# A nanobody against the helical face of an Hpt domain

The site on this Hpt domain-containing protein from Pseudomonadota posed a mixed chemical problem. Its helices presented a nonpolar patch of alanines, a leucine and a tryptophan, while acidic and polar side chains lay close by, in and around the connecting loop. A binder covering such a surface has to fit the nonpolar part closely and also compensate the polar groups for the water they lose.

Target sequence: MTREVIALFRTDAVLRLDAIGEAIRSDDAQALSWASHALVGAAGNVGAVAMQSVGMALETHAKTGVVPVNATQQLERLRGYWEKTRAVLDNWL

The starting design was a 115-residue nanobody (VHH): QVQLQESGGGLVQAGGSLRLSCAVSGIAVSSFIMYWYRQAPGKQRELVAIILPSGITFYADSAKGRFTISRDNTKNTVYLQMDNLKPEDTAVYYCNAKRGSANYWGQGTQVTVSS

Backbone model:
């Protein structure tokens, strides 16, 4: 995994988490699906499996046309996993 | 009273460019999730691009690298810059604003790309 990929993920992850938050606040399942999809892709590129797993669950549920009742809780889990992932990636830089 | 008015469509040769505008009144474009959709004859309406209140954007695969959604909050207007147009891009293009249960649509603007 190159330093360039790690640096891109760090910036991209913050943006994708913020986009998920915006979609939840707006009660917008379509935006949530697209924002979650983008996070899953970014997490997959760096092997952030826990983030990928939660993001996939959010995306799958949002594709049914609703923002999950627990979406805010799931976003908090994603932010926690981001903190752990960031710490690991910082050791590689 | 909320109004979304698309403009900028027309006839263009393949490889050409168009810039669509969605002029909005009654709501602030910066507070809504703004969409561009398109619908070709006999086909389902499909999502093209999204811009969030934060300015973060997403694109359909068919639009990536060729189309750019943007927003001018001073003019309360959303744009779709379409470059390297192909006959497959021929459709009526719709602007859409969503926030919670609020969901507003424009009337659409025709884009026709000739070979």

Residues are numbered sequentially along each chain, not by an antibody scheme. All structures and binding outcomes here were computed, and none was observed in an experiment.

In the starting model, binder residues L47, I50, L52, I56 and F58 covered the helical surface that included target L15, A19 and W34. Binder S54 hydrogen-bonded to target E22, and binder Y37 to target Q30. At the target's loop, binder I33 and Y35 met target D28, while the backbone of binder G100 paired with that of target S26. Each variant was made from the current lead, the best design up to that point, and compared with it.

## The CDR2 loop

Introducing I56H was predicted to lower binding to the target. Binder I56 had rested against target L15 and A19, and with histidine there the complex could not be placed reliably. A polar ring is plausibly a poorer partner for leucine and alanine than an aliphatic side chain, though there were no dependable new contacts to confirm this. The starting design remained the current lead.

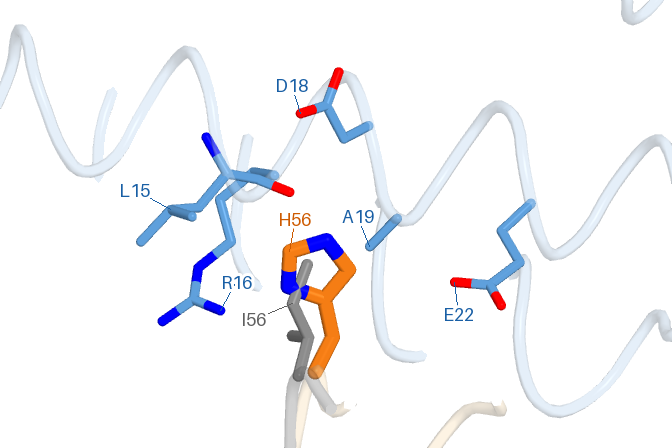
Binder change I56H beside target L15, R16, D18, A19 and E22, with the old side chain in gray, the new one in orange and target residues in blue. Each close-up shows one of several predicted models, with close polar atoms joined by dashes; a bond that most other predictions lack is treated as absent in the text.

Once P53V was introduced, the modelled interaction between binder and target strengthened. Binder P53 had only grazed target E22, whereas V53 hydrogen-bonded to it through the backbone. Proline has no amide hydrogen to donate, so the gain may have come from supplying a backbone NH near the carboxylate more than from the valine side chain. Binder I56 lost its contact with target L15, and binder G100 its backbone bond to target S26, but the balance was favorable and P53V was carried forward.

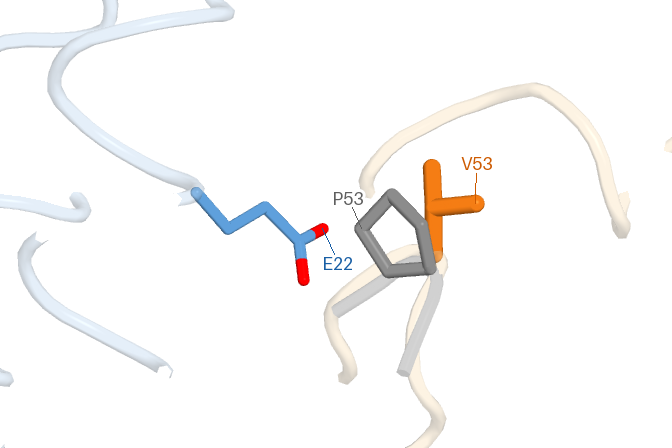
Binder change P53V next to target E22.

## CDR1 opposite target D28 and Q30

Basically, Y35S pushed predicted binding downward. Binder Y35 had hydrogen-bonded to target D28 and leaned on target Q30, while serine kept no lasting contact. It retained a hydroxyl, but probably on too short a side chain to span the gap. Binder I50 picked up target A31 and binder G100 regained its bond to target S26, without making up the loss. The change was dropped.

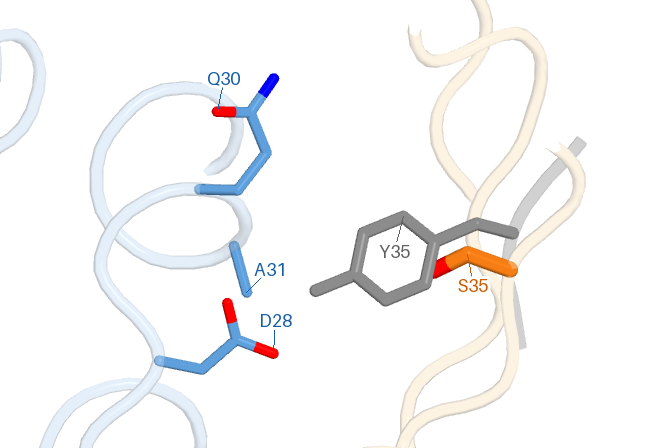
Binder change Y35S with target D28, Q30 and A31.

In this model, Y35I appeared to leave the binder much worse at binding the target. No trustworthy arrangement of the complex emerged. Isoleucine could not replace the tyrosine's hydrogen bond to target D28, and its branched hydrocarbon may have shielded the carboxylate from water while offering nothing in return. The current lead kept Y35.

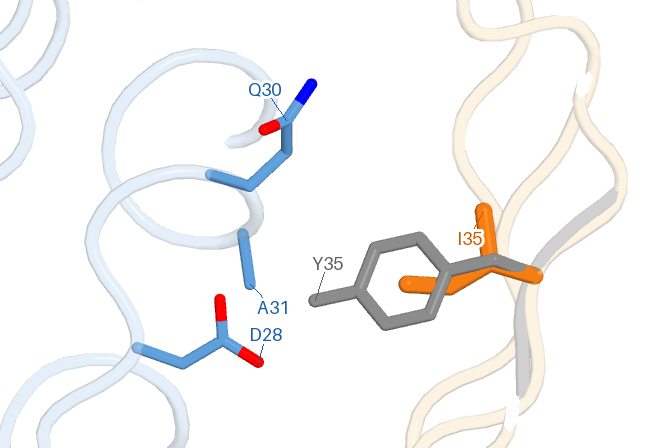
Binder change Y35I laid onto the earlier design's pose, near target D28, Q30 and A31.

## CDR2 around target E22

The prediction suggested that S54L might render the binder far less potent at binding the target than the current lead. Binder S54 had engaged target E22 through both its backbone and its hydroxyl, and the leucine variant had no well-defined binding mode. The likely cost was the loss of a small hydrogen-bond donor, together with the arrival of nonpolar bulk beside a charged group. Serine was retained.

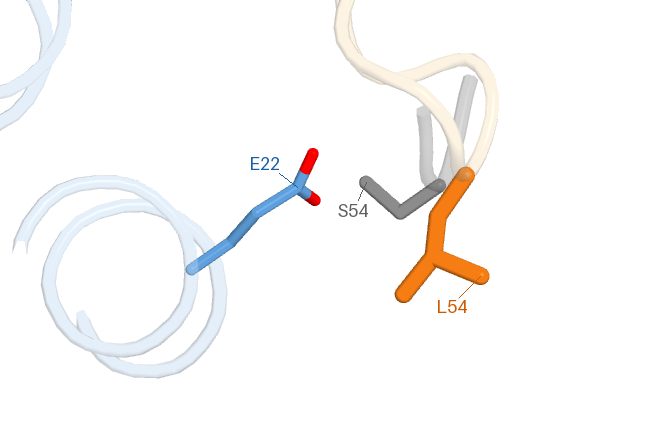
Binder change S54L superimposed on the earlier design's pose, with target E22.

Variant L52R was classed as strongly affinity-lowering in the computation. Binder L52 had lain against target A19 and E22. Although arginine could in principle pair with the glutamate, the model found no convincing placement for this variant. The position seemed to call for a compact nonpolar fit over the helix, which a long charged side chain would disturb. L52 stayed.

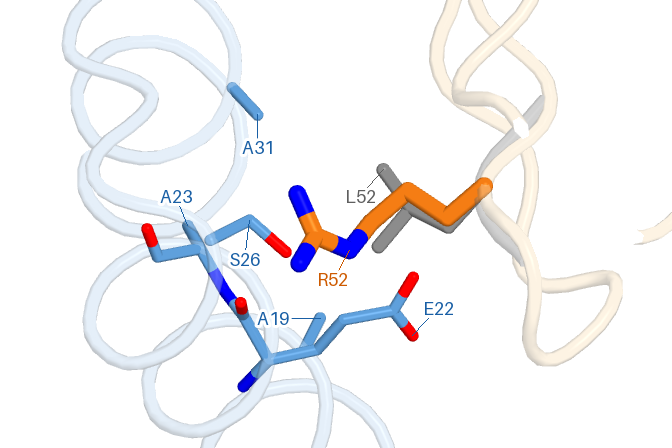
Binder change L52R laid onto the earlier design's pose, among target A19, E22, A23, S26 and A31.

## The face formed by CDR1 and CDR2

Introducing I33N was predicted to leave binding about where it was. Binder I33 had made packing contact with target D28, and N33 instead hydrogen-bonded to target S26 and D28. Binder Y35 also gained a hydrogen bond to the backbone of target A31, and binder G100 recovered its bond to target S26. These additions brought no clear benefit, perhaps because they only repaid the cost of stripping water from the polar groups. The current lead kept I33.

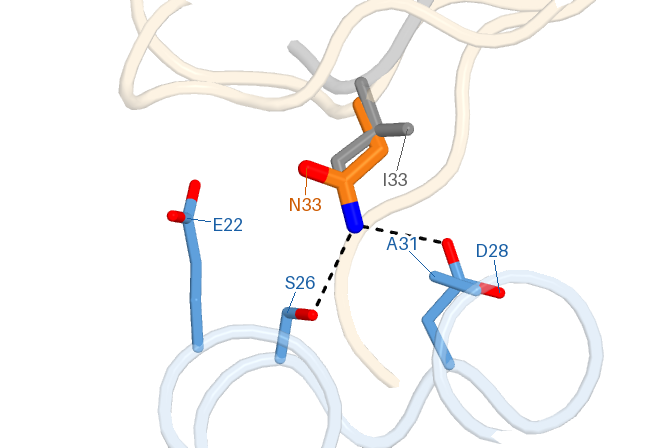
Binder change I33N with target E22, S26, D28 and A31.

Once L52I was introduced, the computed interaction weakened. Binder I52 touched target A19 and E22 just as leucine had, and binder I56 regained target L15, so the contacts did not explain the result. Moving the branch point closer to the backbone may have given a less comfortable fit. The change was not kept.

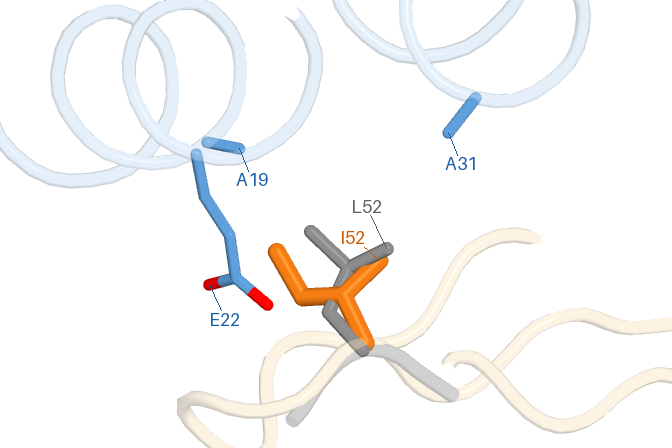
Binder change L52I against target A19, E22 and A31.

In essence, Y35F moved expected binding downward. The variant could not be positioned on the target with confidence, even though it retained the aromatic ring that had lain against target Q30. Since phenylalanine differs from tyrosine only by the hydroxyl, this comparison pointed to the hydrogen bond with target D28 as an important part of what binder Y35 supplied. Tyrosine stayed in the current lead.

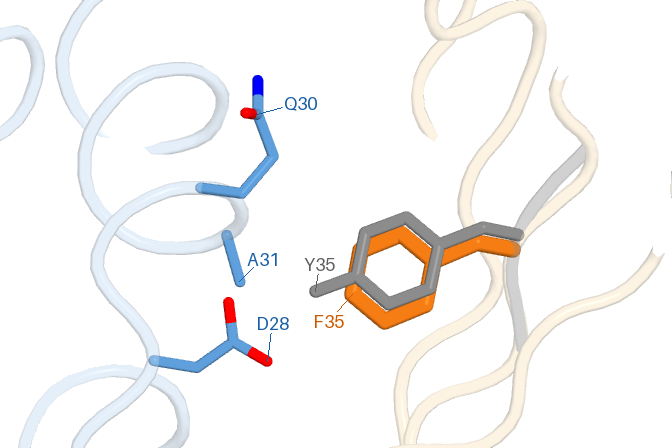
Binder change Y35F beside target D28, Q30 and A31.

## CDR3 and target S26

In this model, R99Y appeared to make the binder better at binding the target. Binder R99 had no persistent partner on the target, whereas Y99 settled against target S26. The backbone hydrogen bond between neighboring binder G100 and target S26 also returned. A fairly rigid ring may have steadied this stretch of CDR3 against the end of the target helix better than a flexible arginine. R99Y joined P53V in the current lead.

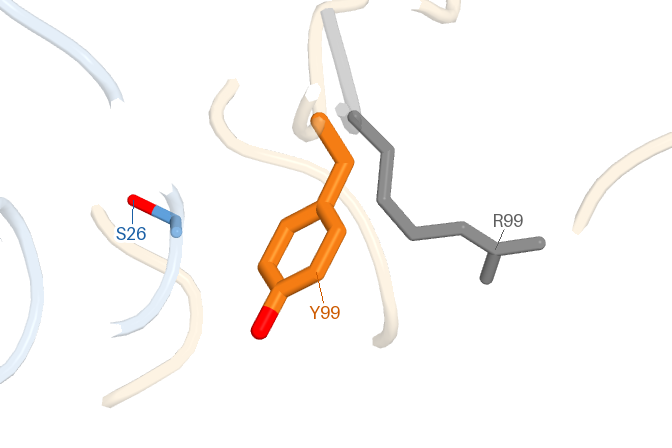
Binder change R99Y next to target S26.

Relative to that lead, Y99I was predicted to render the binder less potent at binding the target. Isoleucine did not maintain the tyrosine's contact with target S26, and the bond from binder G100 to that residue was lost too, as was the packing of binder Y35 against target Q30. New contacts of binder V53, I56 and A60 with target E22, L15 and W34, respectively, did not compensate. Hydrophobicity alone thus seemed insufficient at position 99, where the ring's reach or flat shape probably mattered. Y99 was retained.

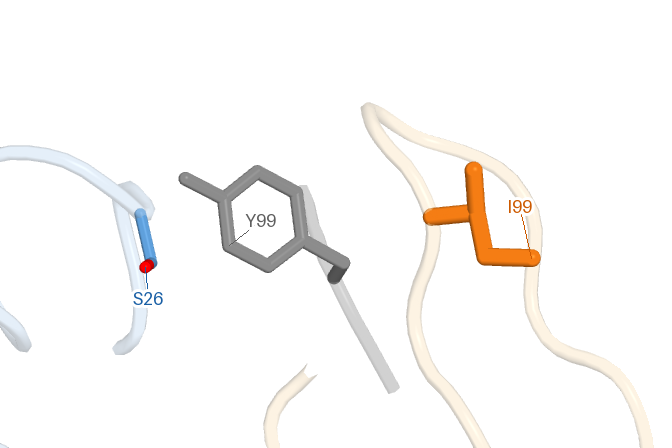
Binder change Y99I next to target S26.

## CDR1 and the target's acidic loop

Variant I33K came out of the calculation as sharply affinity-lowering. Binder I33 had sat against target D28, and the lysine variant gave no reliable complex. Charge alone would have favored lysine near an aspartate, so the result hinted that this position lacked the room or the geometry for a long side chain. The change was discarded.

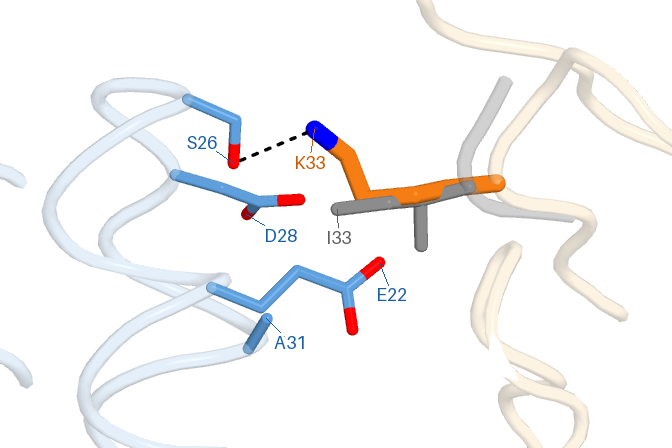
Binder change I33K among target E22, S26, D28 and A31.

Introducing I33M was predicted to lower binding greatly. The packing of binder I33 against target D28 again gave way to an uncertain placement of the whole binder. Methionine is uncharged but long like lysine, while the shorter isoleucine and asparagine had both been accommodated. Length therefore looked a likelier constraint than polarity, and the current lead was unchanged.

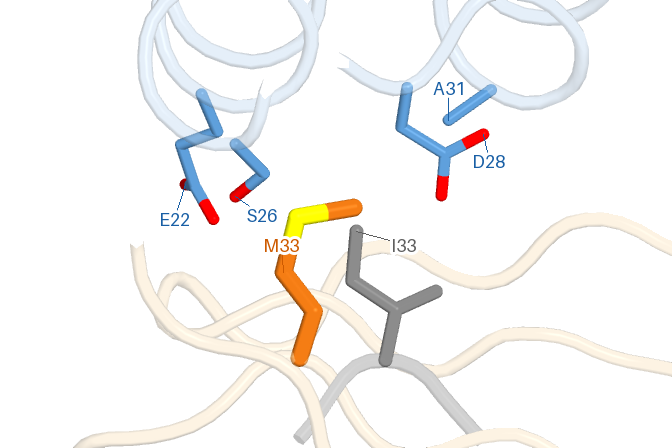
Binder change I33M among target E22, S26, D28 and A31.

Once Y35K was introduced, the modelled interaction became much stronger. The tyrosine's hydrogen bond to target D28 and its contact with target Q30 were replaced by a salt bridge from binder K35 to D28. Packing also appeared between binder Y37 and target Q30, binder I50 and target A31, and binder V53 and target E22.

This fitted the earlier variants at position 35. Serine was probably too short, isoleucine and phenylalanine had no side-chain donor, and tyrosine reached the carboxylate with a neutral one. Lysine offered both reach and a complementary charge. Y35K was carried forward with P53V and R99Y.

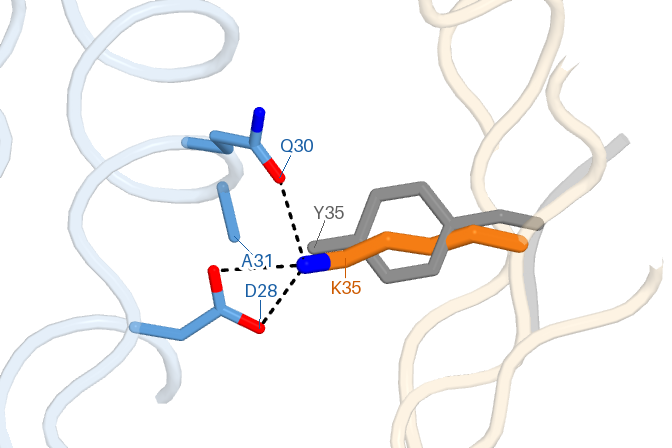
Binder change Y35K with target D28, Q30 and A31.

## The rim and center of the interface

Basically, Y59V pushed predicted binding neither up nor down. Binder residue 59 only brushed target W34, whether it was tyrosine or valine. Its side chain apparently contributed little, in contrast to neighboring binder F58, which lay across the helical surface. The current lead kept Y59.

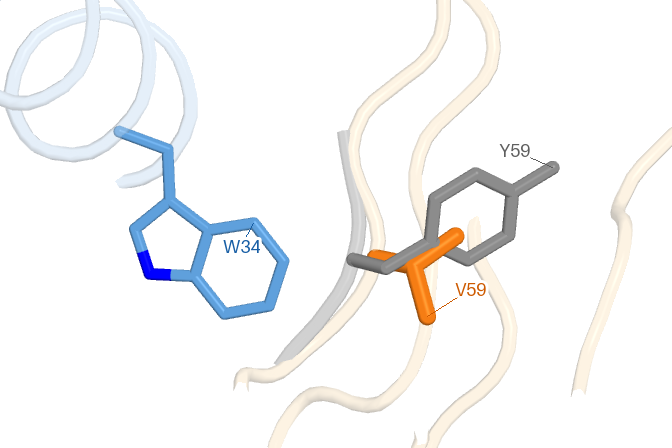
Binder change Y59V near target W34.

In this model, I33N, now made on the lead containing K35 and Y99, appeared to leave the binder better at binding the target. As before, binder N33 exchanged the isoleucine's packing against target D28 for hydrogen bonds to target S26 and D28. The gain came although binder Y37 lost its hydrogen bond and packing with target Q30, and binder V53 its backbone bond to target E22.

The same change had been neutral earlier, so its value depended on its surroundings. Binder K35 and Y99 engaged the same target residues as N33 and may have held them in a more suitable position, though no variant separated their roles in this effect. I33N was carried forward.

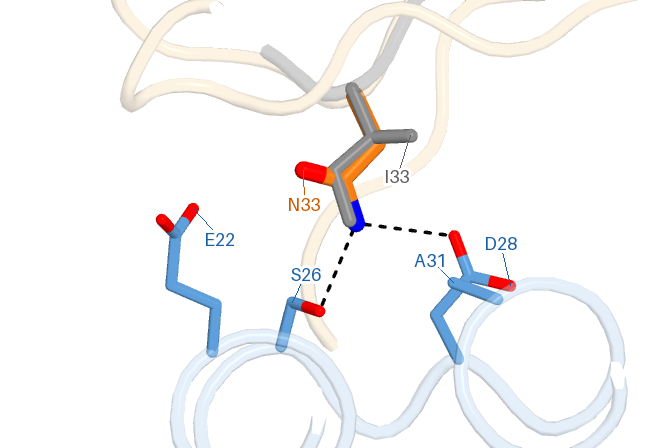
Binder change I33N beside target E22, S26, D28 and A31.

By the model's estimate, L52S might render the binder less potent at binding the target than the current lead. Binder S52 hydrogen-bonded to target E22, and binder V53 regained its backbone bond to that residue, but the leucine's packing against target A19 and E22 was gone. Extra polar contacts apparently could not replace that nonpolar cover. With arginine and isoleucine also disfavored, leucine's particular size and shape seemed to matter, and it was kept.

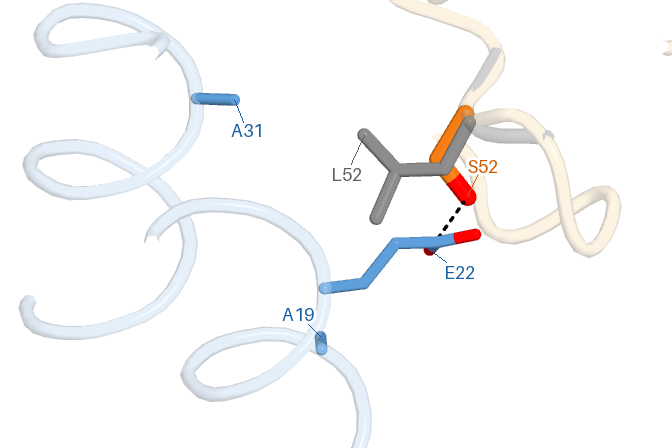
Binder change L52S with target A19, E22 and A31.

Variant Y59R was classed as roughly affinity-preserving in the prediction. Like the tyrosine it replaced, binder R59 made only glancing contact with target W34. Aromatic, branched and charged side chains had all been tolerated here, as would be expected of a position at the margin of the interface. The change was not adopted.

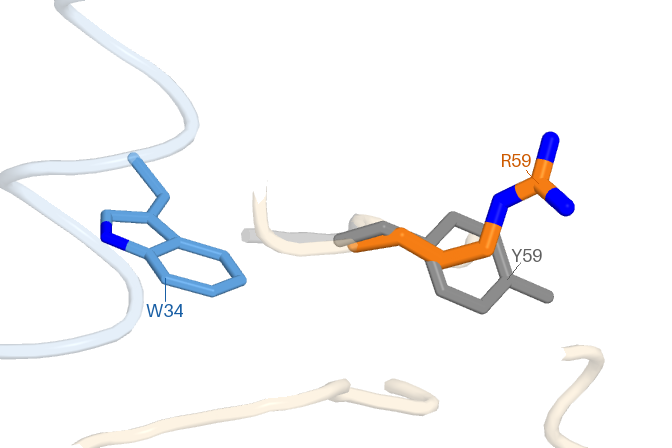
Binder change Y59R near target W34.

Introducing the reversion K35Y was predicted to lower binding. The restored binder Y35 hydrogen-bonded to target D28 and the backbone of target A31, and lay against target D28 and Q30. Binder V53 also recovered its backbone bond to target E22. However, the salt bridge was lost, along with the packing of binder I50 against target A31 and of binder K98 against target D28. Charge pairing seemed to be worth more than the tyrosine's wider spread of contacts, so K35 stayed.

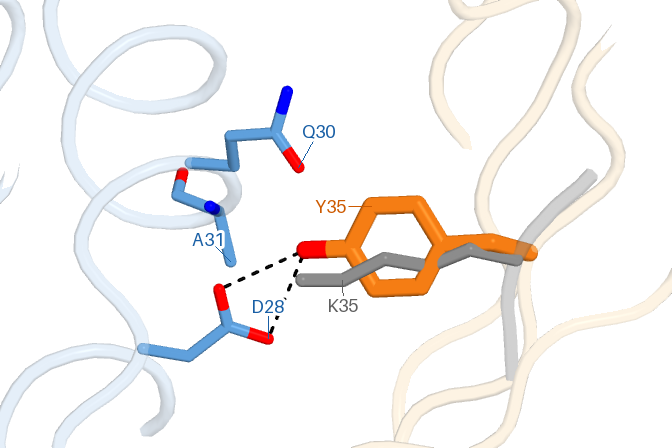
Binder change K35Y with target D28, Q30 and A31.

## The whole interface

The best design overall carried I33N/Y35K/P53V/R99Y. It was predicted to bind far better than the starting nanobody, and its interface was modelled with confidence.

Final sequence: QVQLQESGGGLVQAGGSLRLSCAVSGIAVSSFNMKWYRQAPGKQRELVAIILVSGITFYADSAKGRFTISRDNTKNTVYLQMDNLKPEDTAVYYCNAKYGSANYWGQGTQVTVSS

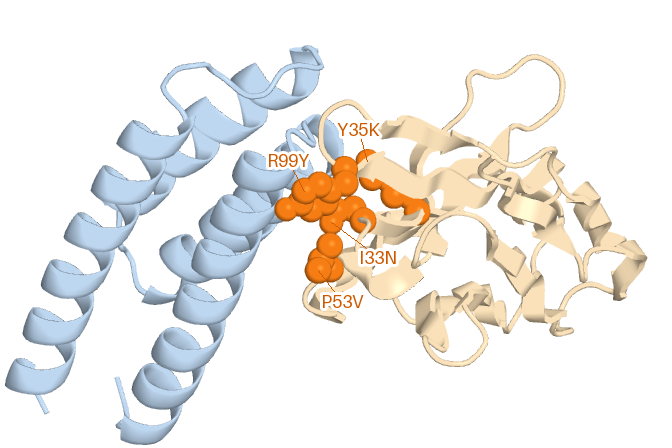
The whole final complex, with the target in pale blue, the binder in pale orange and the side chains changed by I33N/Y35K/P53V/R99Y as orange spheres.

## What this target wants from a binder

Around target S26 and D28, the predictions favored polar partners of suitable length. The largest single gain came from lysine at binder position 35, which formed a salt bridge with target D28. Tyrosine was second best there, and short or nonpolar replacements were disfavored. Binder position 33 called for a compact side chain, with asparagine preferred once K35 and Y99 were present, while lysine and methionine were heavily penalized. Positive charge thus helped only in a particular place, and being near an acidic residue was not enough. In CDR3, tyrosine at position 99 was favored over arginine or isoleucine, lying against target S26 beside the backbone bond from binder G100.

Around target E22, the predictions favored leucine at binder position 52 over arginine, isoleucine or serine, and the small donor S54 over a bulky leucine. Valine was preferred to proline at binder position 53, although its backbone hydrogen bond did not persist in the final model.

Over the helices, the favored design kept its nonpolar cover. Binder I56 lay on target L15 and A19, and binder L47, I50, F58 and A60 gathered around target W34, with F58 also reaching target R16, A19, A35 and A38. Of these binder positions only 56 was varied, and histidine was disfavored there, so the case for the others rested on their modelled contacts. Binder position 59 was indifferent to the changes tried. Overall, the predictions favored preserving this nonpolar patch, pairing target D28 with a well-placed lysine, and avoiding long side chains at binder positions 33 and 52 or nonpolar bulk at 54.